Interviewer: The target is a PqqD family protein from Streptomycetaceae: MREDEEMWTRVRPVSGVTGSVGAGGTLELRRDATGARWTGGASAAAMWIALQQHGWRLDATAIDLGRAWGMDPLLVRVALGRWVDELLEQGVVEDASEPCLRNNPPGGLSEQS

The starting design is an antibody Fv: VH: QVQLVQSGAEVKKPGASVKVSCKAFGYTFTDYLMHWVRQAPGQGLEWVGWIDPENGETNYAQKFQGRVTMTRDTSISTAYMELSRLRSDDTAVYYCARESYPNFFLHYMSYWGQGTMVTVSS VL: DIQMTQSPSSVSASVGDRVTIACRASQSVLFDLNWYQQRPGKAPQLLIYAASRLKSGVPSRFSGSGSGTDFTLTINSLQPEDFATYYCQQSGSDPWTFGGGTKLEIK

Modelled complex:
């Protein structure tokens, strides 16, 4: 599961991306400049809201959702991380982990600011 | 006790329209989304869409966009689904199903009507 | 559209057996996966929501697991009343879609 993937600690929405939750409990994310849209169901909506509530920190979000859903928070953290990876790849969110003062990190993990 | 009661079976010719009703009992009709799902004979389930009875907002599967209209009458706690320009492959049992919508974190169809058979044949 | 693939399409088992039914989504639906039971001639009934949560009144011999794209329904200690067709259904993307169903036949 964690073989080649990085697990981000915190993200933030890219400027100009807005999220909304519709009457059906679904998530819509939209890039204002292009009109590009992404949609998700109830789990995605809950993850988006809980990320906002927890300062976009993945670990705290996963713990809170685990309690709310009656699920193992480690299982939730894996699912949240994969979803966030998709959002990162599509330019919906960006890495907002604490910047590391400039030295190249060892071992192939990277930190960005 | 929550119960959804649908209108009786319909036989239609190709090109016609059908309107199926679904009357809700035992809960506040406007508090929950109402879904429609169909099942062709011997086949699986296919989602058609939902209506929000509070405000009449709808959301249809793209396959049915332009042919389906969902409405409701809140005074008699009844939802309706109308399907137009019927084809033989619209032959199916049509179900209404109530969502657990008041809690938007978890969505599923918790209570189902008994189904309405719509047969389209020439 | 998210395609839901169920396997097997049918299974025969004896009372007391453990049966596992698989459901795979073509794209991640996170935990937005439900399981329904449909007895012959009846409407479907919800068994499990949010991948693993049992609906009130559903016997504890039913369990669900999985997230993302791969999900399972497990029936422990199969009973005669479990003869039915089982459907997974995703609510993570419009349109909501169902698996093709798994018919459980009890020997």
């Amino acid at each position: 599961m964690r073989e080649d993937e990085e697990m981000w600690t915190r993200v933030r929405p890219v400027s100009g991306v807005t999220g909304s939750v519709g009457a059906g409990g679904t998530l819509e994310l939209r890039r204002d400049a292009t009109g590009a849209r992404w949609t998700g169901g109830a789990s995605a909506a809950a993850m988006w809201i809980a990320l906002q509530q927890h300062g976009w920190r993945l670990d705290a979000t996963a713990i809170d959702l685990g309690r709310a859903w009656g699920m193992d928070p480690l299982l939730v953290r894996v699912a949240l991380g994969r979803w966030v990876d998709e959002l990162l790849e599509q330019g919906v969110v960006e890495d907002a982990s604490e910047p590391c003062l400039r030295n190249n990190p060892p071992g192939g993990l990277s930190e960005q600011s | 006790q929550v119960q959804l009661v649908q209108s009786g079976a319909e036989v239609k010719k190709p090109g016609a329209s059908v309107k199926v009703s679904c009357k809700a009992f035992g809960y506040t009709f406007t508090d929950y989304l109402m879904h429609w799902v169909r099942q062709a004979p011997g086949q699986g389930l296919e989602w058609v869409g939902w209506i929000d009875p509070e405000n009449g907002e709808t959301n249809y599967a793209q396959k049915f966009q332009g042919r389906v209209t969902m409405t409701r009458d809140t005074s008699i706690s009844t939802a309706y689904m109308e399907l137009s320009r019927l084809r033989s492959d619209d032959t199916a049992v049509y179900y209404c199903a109530r969502e657990s919508y008041p809690n938007f974190f978890l969505h599923y169809m918790s209570y189902w009507g008994q189904g309405t058979m719509v047969t389209v044949s020439s | 559209d998210i395609q839901m693939t169920q396997s097997p399409s049918s299974v025969s088992a004896s009372v007391g057996d453990r049966v596992t039914i698989a459901c795979r989504a073509s794209q991640s639906v996170l935990f937005d996966l439900n399981w329904y039971q449909q007895r012959p001639g009846k409407a479907p009934q919800l068994l499990i929501y949010a991948a693993s949560r049992l609906k009130s009144g559903v016997p504890s011999r039913f369990s669900g697991s999985g997230s993302g794209t791969d999900f399972t329904l497990t029936i422990n200690s199969l009973q005669p009343e479990d003869f039915a067709t089982y459907y997974c259904q995703q609510s993570g993307s419009d349109p909501w879609t169902f698996g093709g169903g798994t018919k459980l036949e009890i020997k």

With each chain numbered sequentially, how does the antibody sit?

Designer: Every structure and binding outcome here comes from computation rather than measurement. In CDR-L1, light L30 rests against target S43, A44, M47 and W83, and light F31 against target W69, M71, V76 and A79. Light D32 hydrogen-bonds to target A42 and S43, while light R53 and G92 bond to the target backbone at W69 and G41, respectively. Heavy W50 touches target G24, and heavy F104 meets target V21 and I49.

Interviewer: The first candidate is heavy H107Y, in CDR-H3, where histidine touches target A42. What happens?

Designer: Predicted affinity rises sharply, and this becomes the working design. Tyrosine keeps target A42 and adds G24 and G25, while heavy W50 shifts from target G24 to A23. Glycines leave their backbone exposed, which probably suits the larger ring.

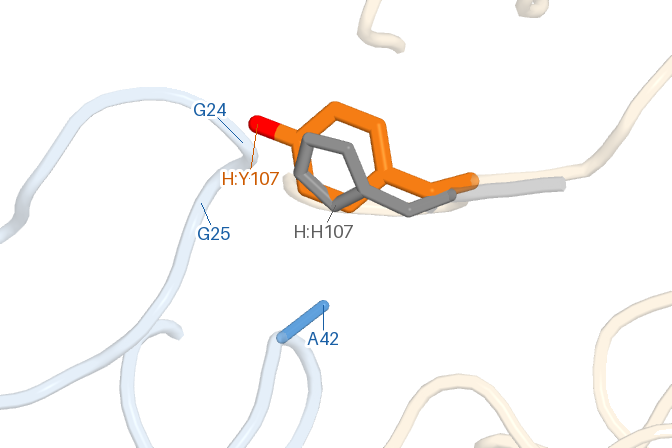
Heavy H107Y beside target G24, G25 and A42, with the old side chain gray, the new one orange and target residues blue. Only one of the repeated predictions is pictured each time, with dashes for its possible hydrogen bonds; some don't hold up in repeat predictions, and the text doesn't count them.

Interviewer: Light S91, in CDR-L3, only grazes target G41 and A42. What about S91D?

Designer: It is predicted to bind more weakly, so serine stays. Aspartate makes the same faint contact, and heavy Y107 loses target G24. A charge near the interface with no evident partner may be costly.

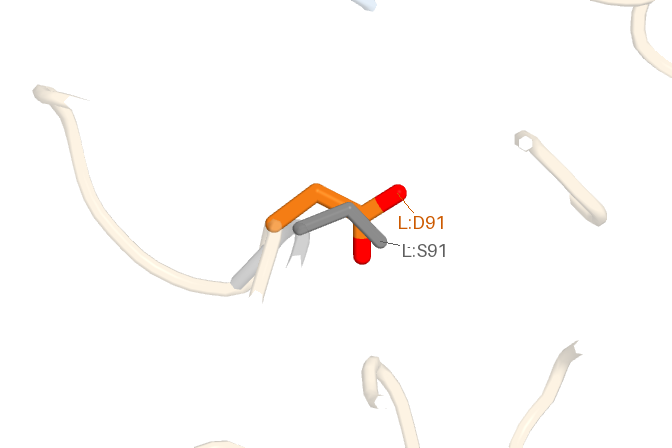
Light S91D, with no target residue close enough to draw.

Interviewer: Heavy F104 now lies against target A46 and A68, its backbone hydrogen-bonded to target W69. How does F104Q fare?

Designer: Predicted affinity is about level, and the mutation is not kept. Glutamine merely brushes target A68 and W69, suggesting that the ring's contacts contribute little overall.

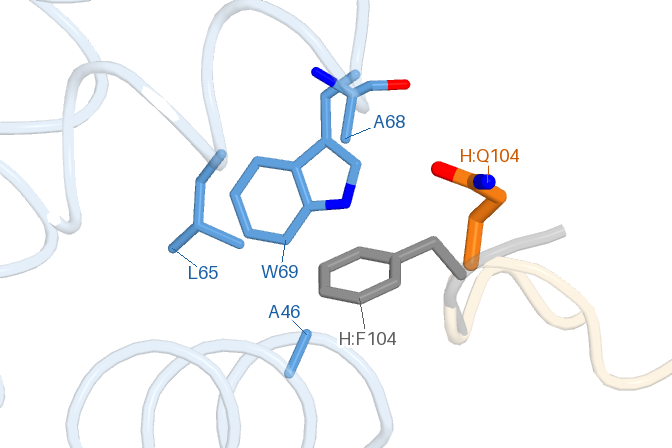
Heavy F104Q with target A46, L65, A68 and W69.

Interviewer: What about heavy L33F, light D32N and light S91T together?

Designer: Heavy L33 skims target G24, and light S91 skims target G41 and A42. Light D32 bonds to the backbone of target A42 and S43 and to the S43 hydroxyl. Predicted affinity falls steeply, and the candidate is dropped. It has no reliable modelled placement. Aspartate suits the exposed backbone NH groups at a helix's start, so losing its charge may matter, but no single mutation can be blamed.

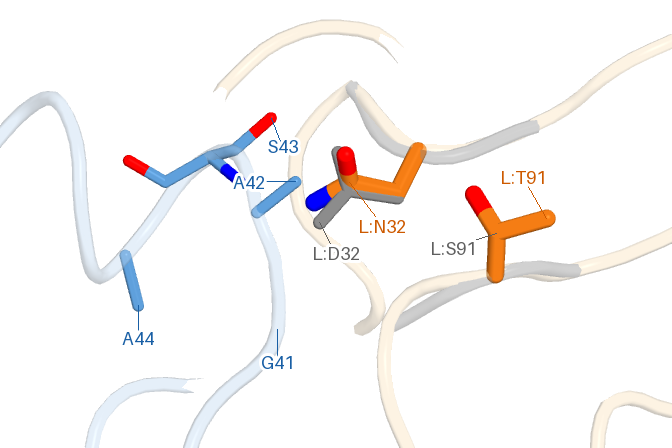
Light D32N and S91T laid onto the earlier design's pose, with target G41, A42, S43 and A44.

Interviewer: Heavy Y107 covers target G24, G25 and A42. What does Y107G do?

Designer: It is inferior by the score, so tyrosine remains. Glycine hardly reaches target A42, and in this design nothing appears to replace the ring's packing.

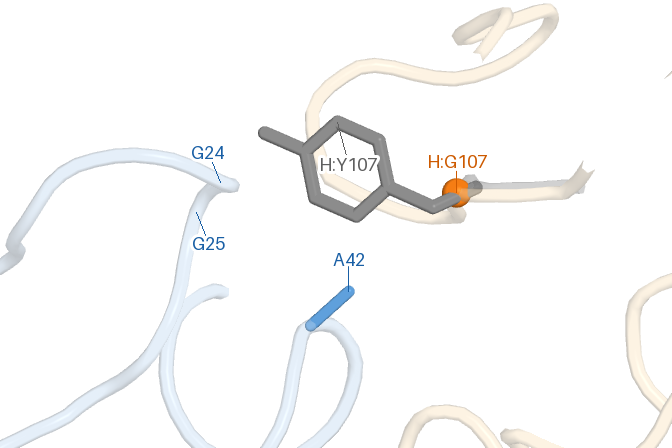
Heavy Y107G with target G24, G25 and A42.

Interviewer: Light P95, in CDR-L3, has no lasting contact with the target. And P95R?

Designer: This candidate is predicted to bind more tightly and becomes the working design. Arginine has no lasting contact either, so the contacts don't explain the gain.

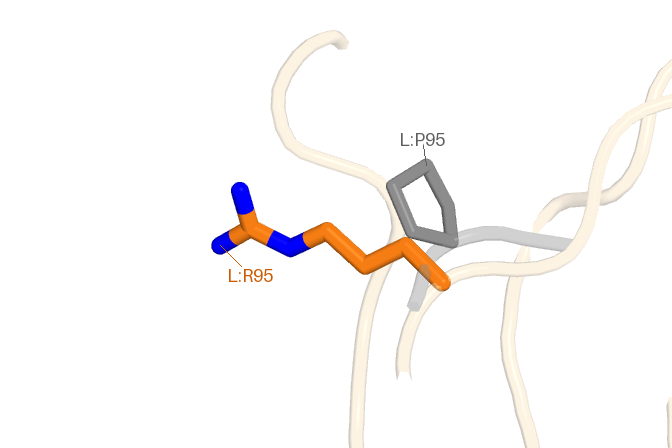
Light P95R, with no target residue near enough to show.

Interviewer: Light D32 still hydrogen-bonds to target A42 and S43. What follows from D32L alone?

Designer: A large fall in predicted affinity, so aspartate stays. The complex can no longer be modelled with confidence. Leucine's side chain cannot accept hydrogen bonds, which probably leaves the polar start of that target helix unsatisfied.

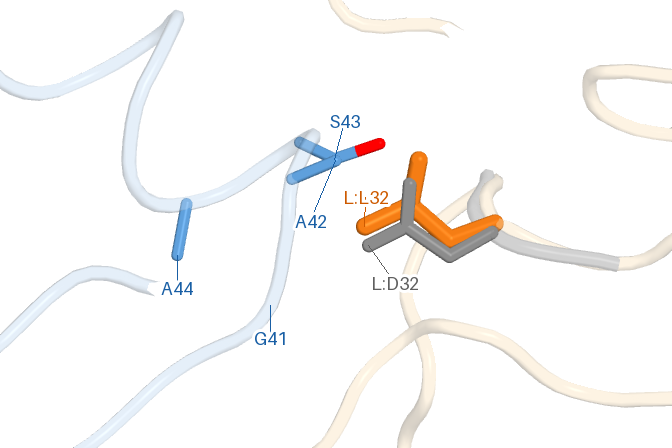
Light D32L laid onto the earlier design's pose, with target G41, A42, S43 and A44.

Interviewer: How about heavy D52E, in CDR-H2, where aspartate doesn't consistently reach the target?

Designer: The score scarcely moves, and the working design stands. The longer glutamate grazes target A23, and heavy W50 regains target G24, apparently too little to matter.

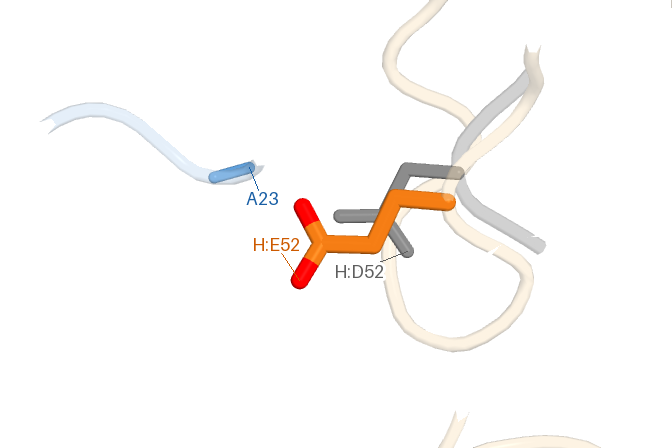
Heavy D52E with target A23.

Interviewer: Light G92 shares a backbone-to-backbone hydrogen bond with target G41. What does G92S bring?

Designer: Predicted affinity falls, so glycine is retained. The bond survives, but heavy W50 loses target A23. A side chain at such a close backbone approach may nudge the antibody's seating.

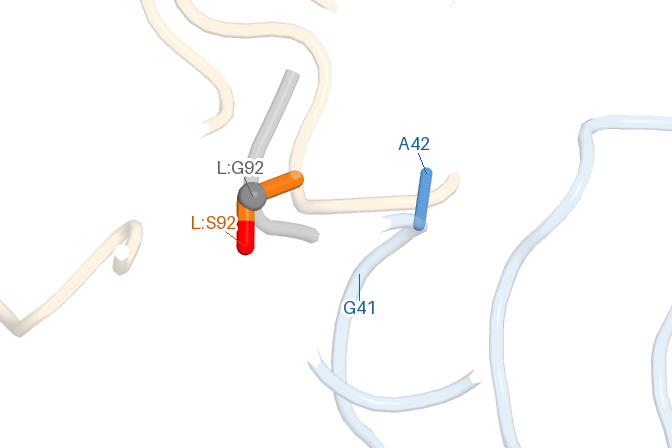
Light G92S with target G41 and A42.

Interviewer: Another candidate combines heavy P102D, heavy F104Q and light W96Y. Where does that lead?

Designer: Of the old residues, only heavy F104 engages the target, touching A68 and bonding through its own backbone to W69. The combination is superior by the score, and all three mutations carry forward. Heavy Q104 rests on target W69, while heavy D102 and light Y96 make no stable contact. Heavy L33 gains target A23, light L30 gains target A79, and light D32 gains target G41, though heavy F105 leaves target A42, A45 and A46. The loops may settle differently, but no one mutation can take the credit.

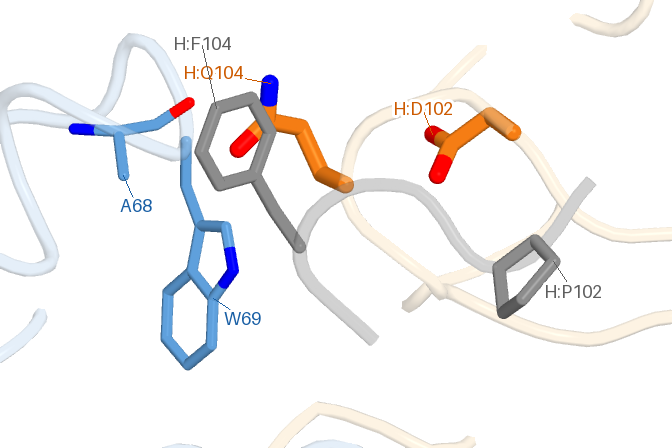
Heavy F104Q and P102D with target A68 and W69.

Interviewer: Heavy L33, in CDR-H1, now sits against target A23. What about L33Y?

Designer: It is predicted to bind more weakly and is set aside. Tyrosine touches target A23 and G24 and hydrogen-bonds to the G24 backbone, yet heavy W50 loses target A23. The ring may displace its neighbour at a cost that the new bond doesn't repay.

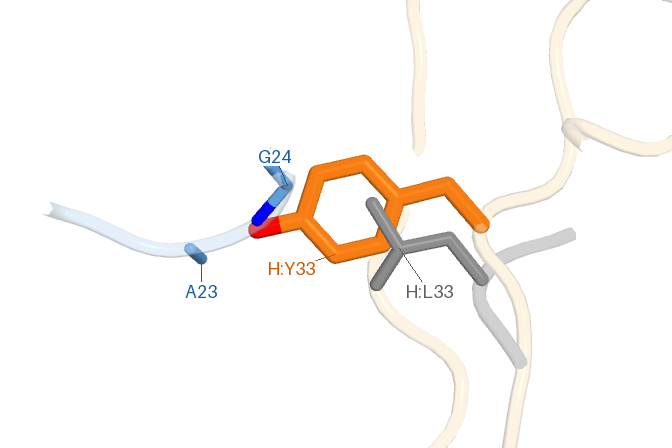
Heavy L33Y with target A23 and G24.

Interviewer: Heavy Y107 still covers target G24, G25 and A42. How does Y107G fare in this working design?

Designer: Predicted affinity is roughly unchanged, and tyrosine is kept. Glycine has no steady hold on the target, heavy L33 loses target A23, and light R53 stops leaning on target W69. However, heavy L106 picks up target G25 and A42, and heavy F105 reaches target W69. The neighbours seem to compensate now, so a mutation's cost can depend on the surrounding sequence.

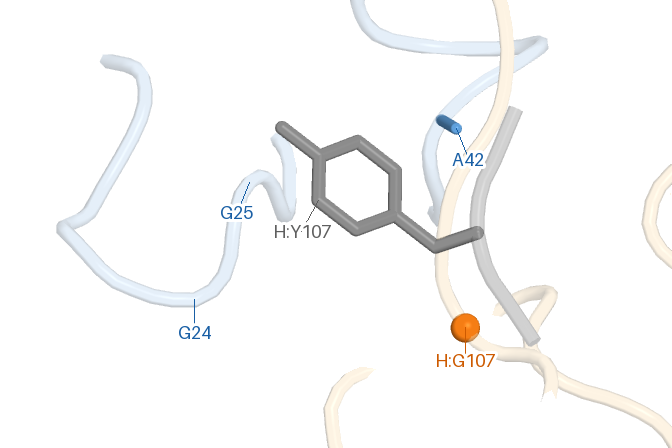
Heavy Y107G beside target G24, G25 and A42.

Interviewer: Light R53, in CDR-L2, leans on target W69 and bonds to its backbone. What comes of R53K?

Designer: Predicted affinity rises, giving a new working design. Lysine keeps the bond without the packing. Heavy Q104 gains target A68, heavy L106 gains target W69, and light F31 gains target M47, while light D94 loses its hydrogen bonds to target T39. The slimmer lysine may let other side chains close in around target W69.

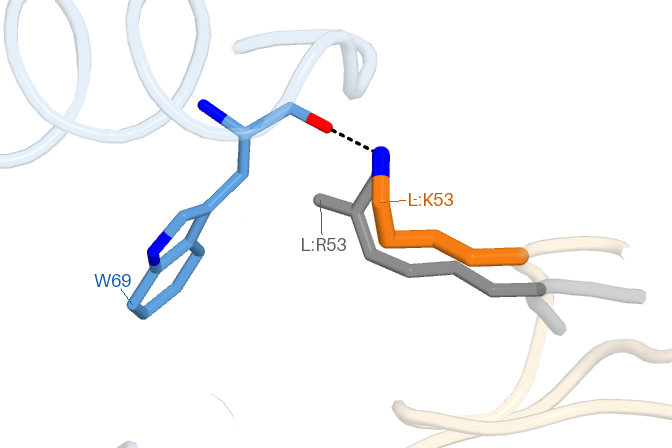
Light R53K with target W69.

Interviewer: And heavy L33H, with leucine still against target A23?

Designer: That candidate is inferior by the score, so leucine stays. Histidine touches target A23, but heavy W50 loses it, just as with tyrosine. A rigid ring here may keep the two heavy residues from sharing that alanine.

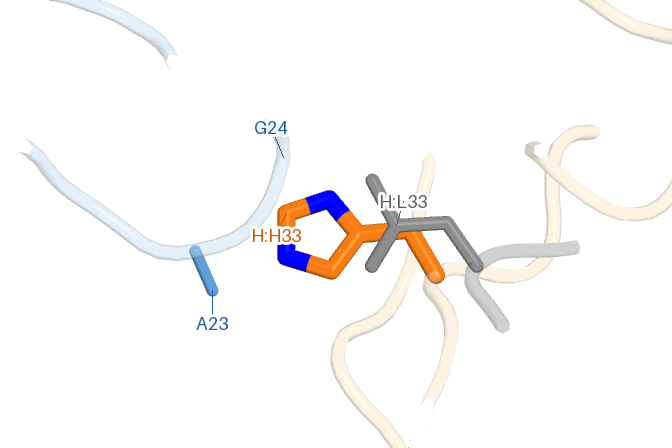
Heavy L33H with target A23 and G24.

Interviewer: Light S28, in CDR-L1, just brushes target E86. What does S28R do?

Designer: Predicted affinity holds about steady, and serine remains. Arginine lies along target R82, W83 and E86 and forms a salt bridge with E86. The cost of shedding water and immobilizing a long side chain may cancel that benefit.

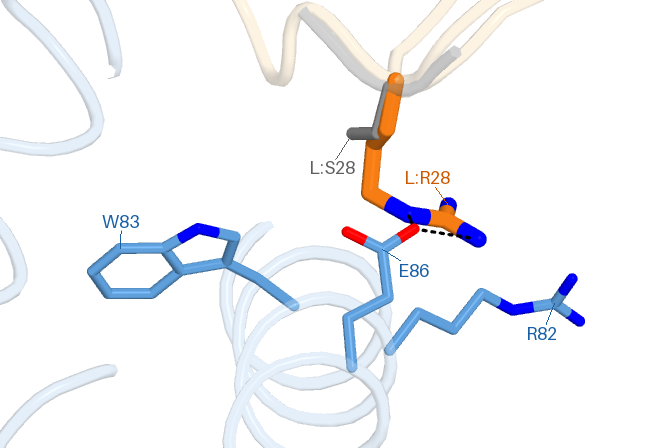
Light S28R with target R82, W83 and E86.

Interviewer: Light S93, in CDR-L3, lightly touches target T26, T39, G40 and G41. How about S93D?

Designer: It is about equal by the score and isn't adopted. Aspartate makes the same glancing contacts, so its charge probably stays in water.

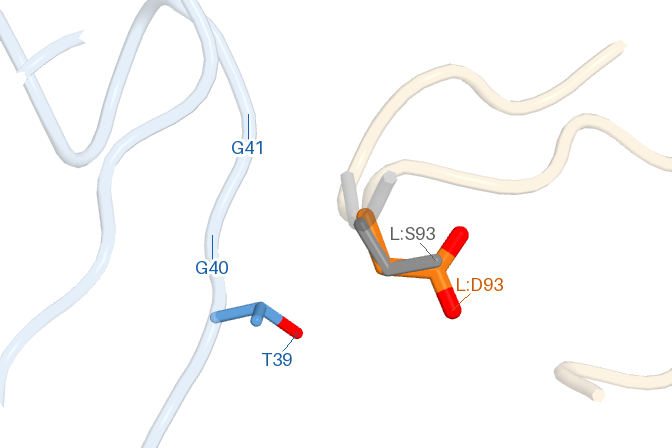
Light S93D with target T39, G40 and G41.

Interviewer: Which design comes out best overall?

Designer: The one carrying heavy P102D, F104Q and H107Y with light R53K, P95R and W96Y. It is predicted to bind far more tightly than the start, with a confidently modelled interface. Its sequence is: VH: QVQLVQSGAEVKKPGASVKVSCKAFGYTFTDYLMHWVRQAPGQGLEWVGWIDPENGETNYAQKFQGRVTMTRDTSISTAYMELSRLRSDDTAVYYCARESYDNQFLYYMSYWGQGTMVTVSS VL: DIQMTQSPSSVSASVGDRVTIACRASQSVLFDLNWYQQRPGKAPQLLIYAASKLKSGVPSRFSGSGSGTDFTLTINSLQPEDFATYYCQQSGSDRYTFGGGTKLEIK

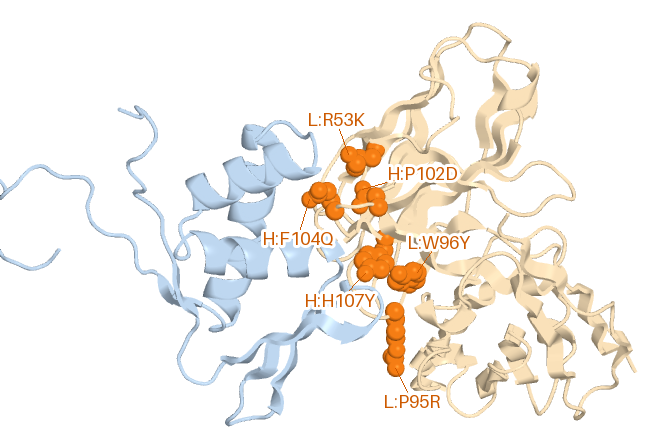
The whole final complex, with the target pale blue, the binder pale orange and side chains that differ from the start as orange spheres.

Interviewer: What does this target want from a binder?

Designer: The predictions favor aspartate at light 32 for the helix beginning at target A42 and S43, with glycine at light 92 against target G41. Hydrophobic light L30 and F31 cover the patch around target M47, W69 and W83, and light D94 forms a salt bridge with target R37, though no candidate varies those three. Near target W69, lysine is preferred to arginine at light 53, with heavy Q104 and L106 alongside. Around target A23 to G25, the predictions favor leucine at heavy 33 beside heavy W50, and tyrosine at heavy 107, although neighbours can sometimes stand in for that ring.

They argue against leucine at light 32, aspartate at light 91, serine at light 92 and rings at heavy 33. An extra hydrogen bond or salt bridge need not raise predicted affinity, especially when it disturbs packing already in place.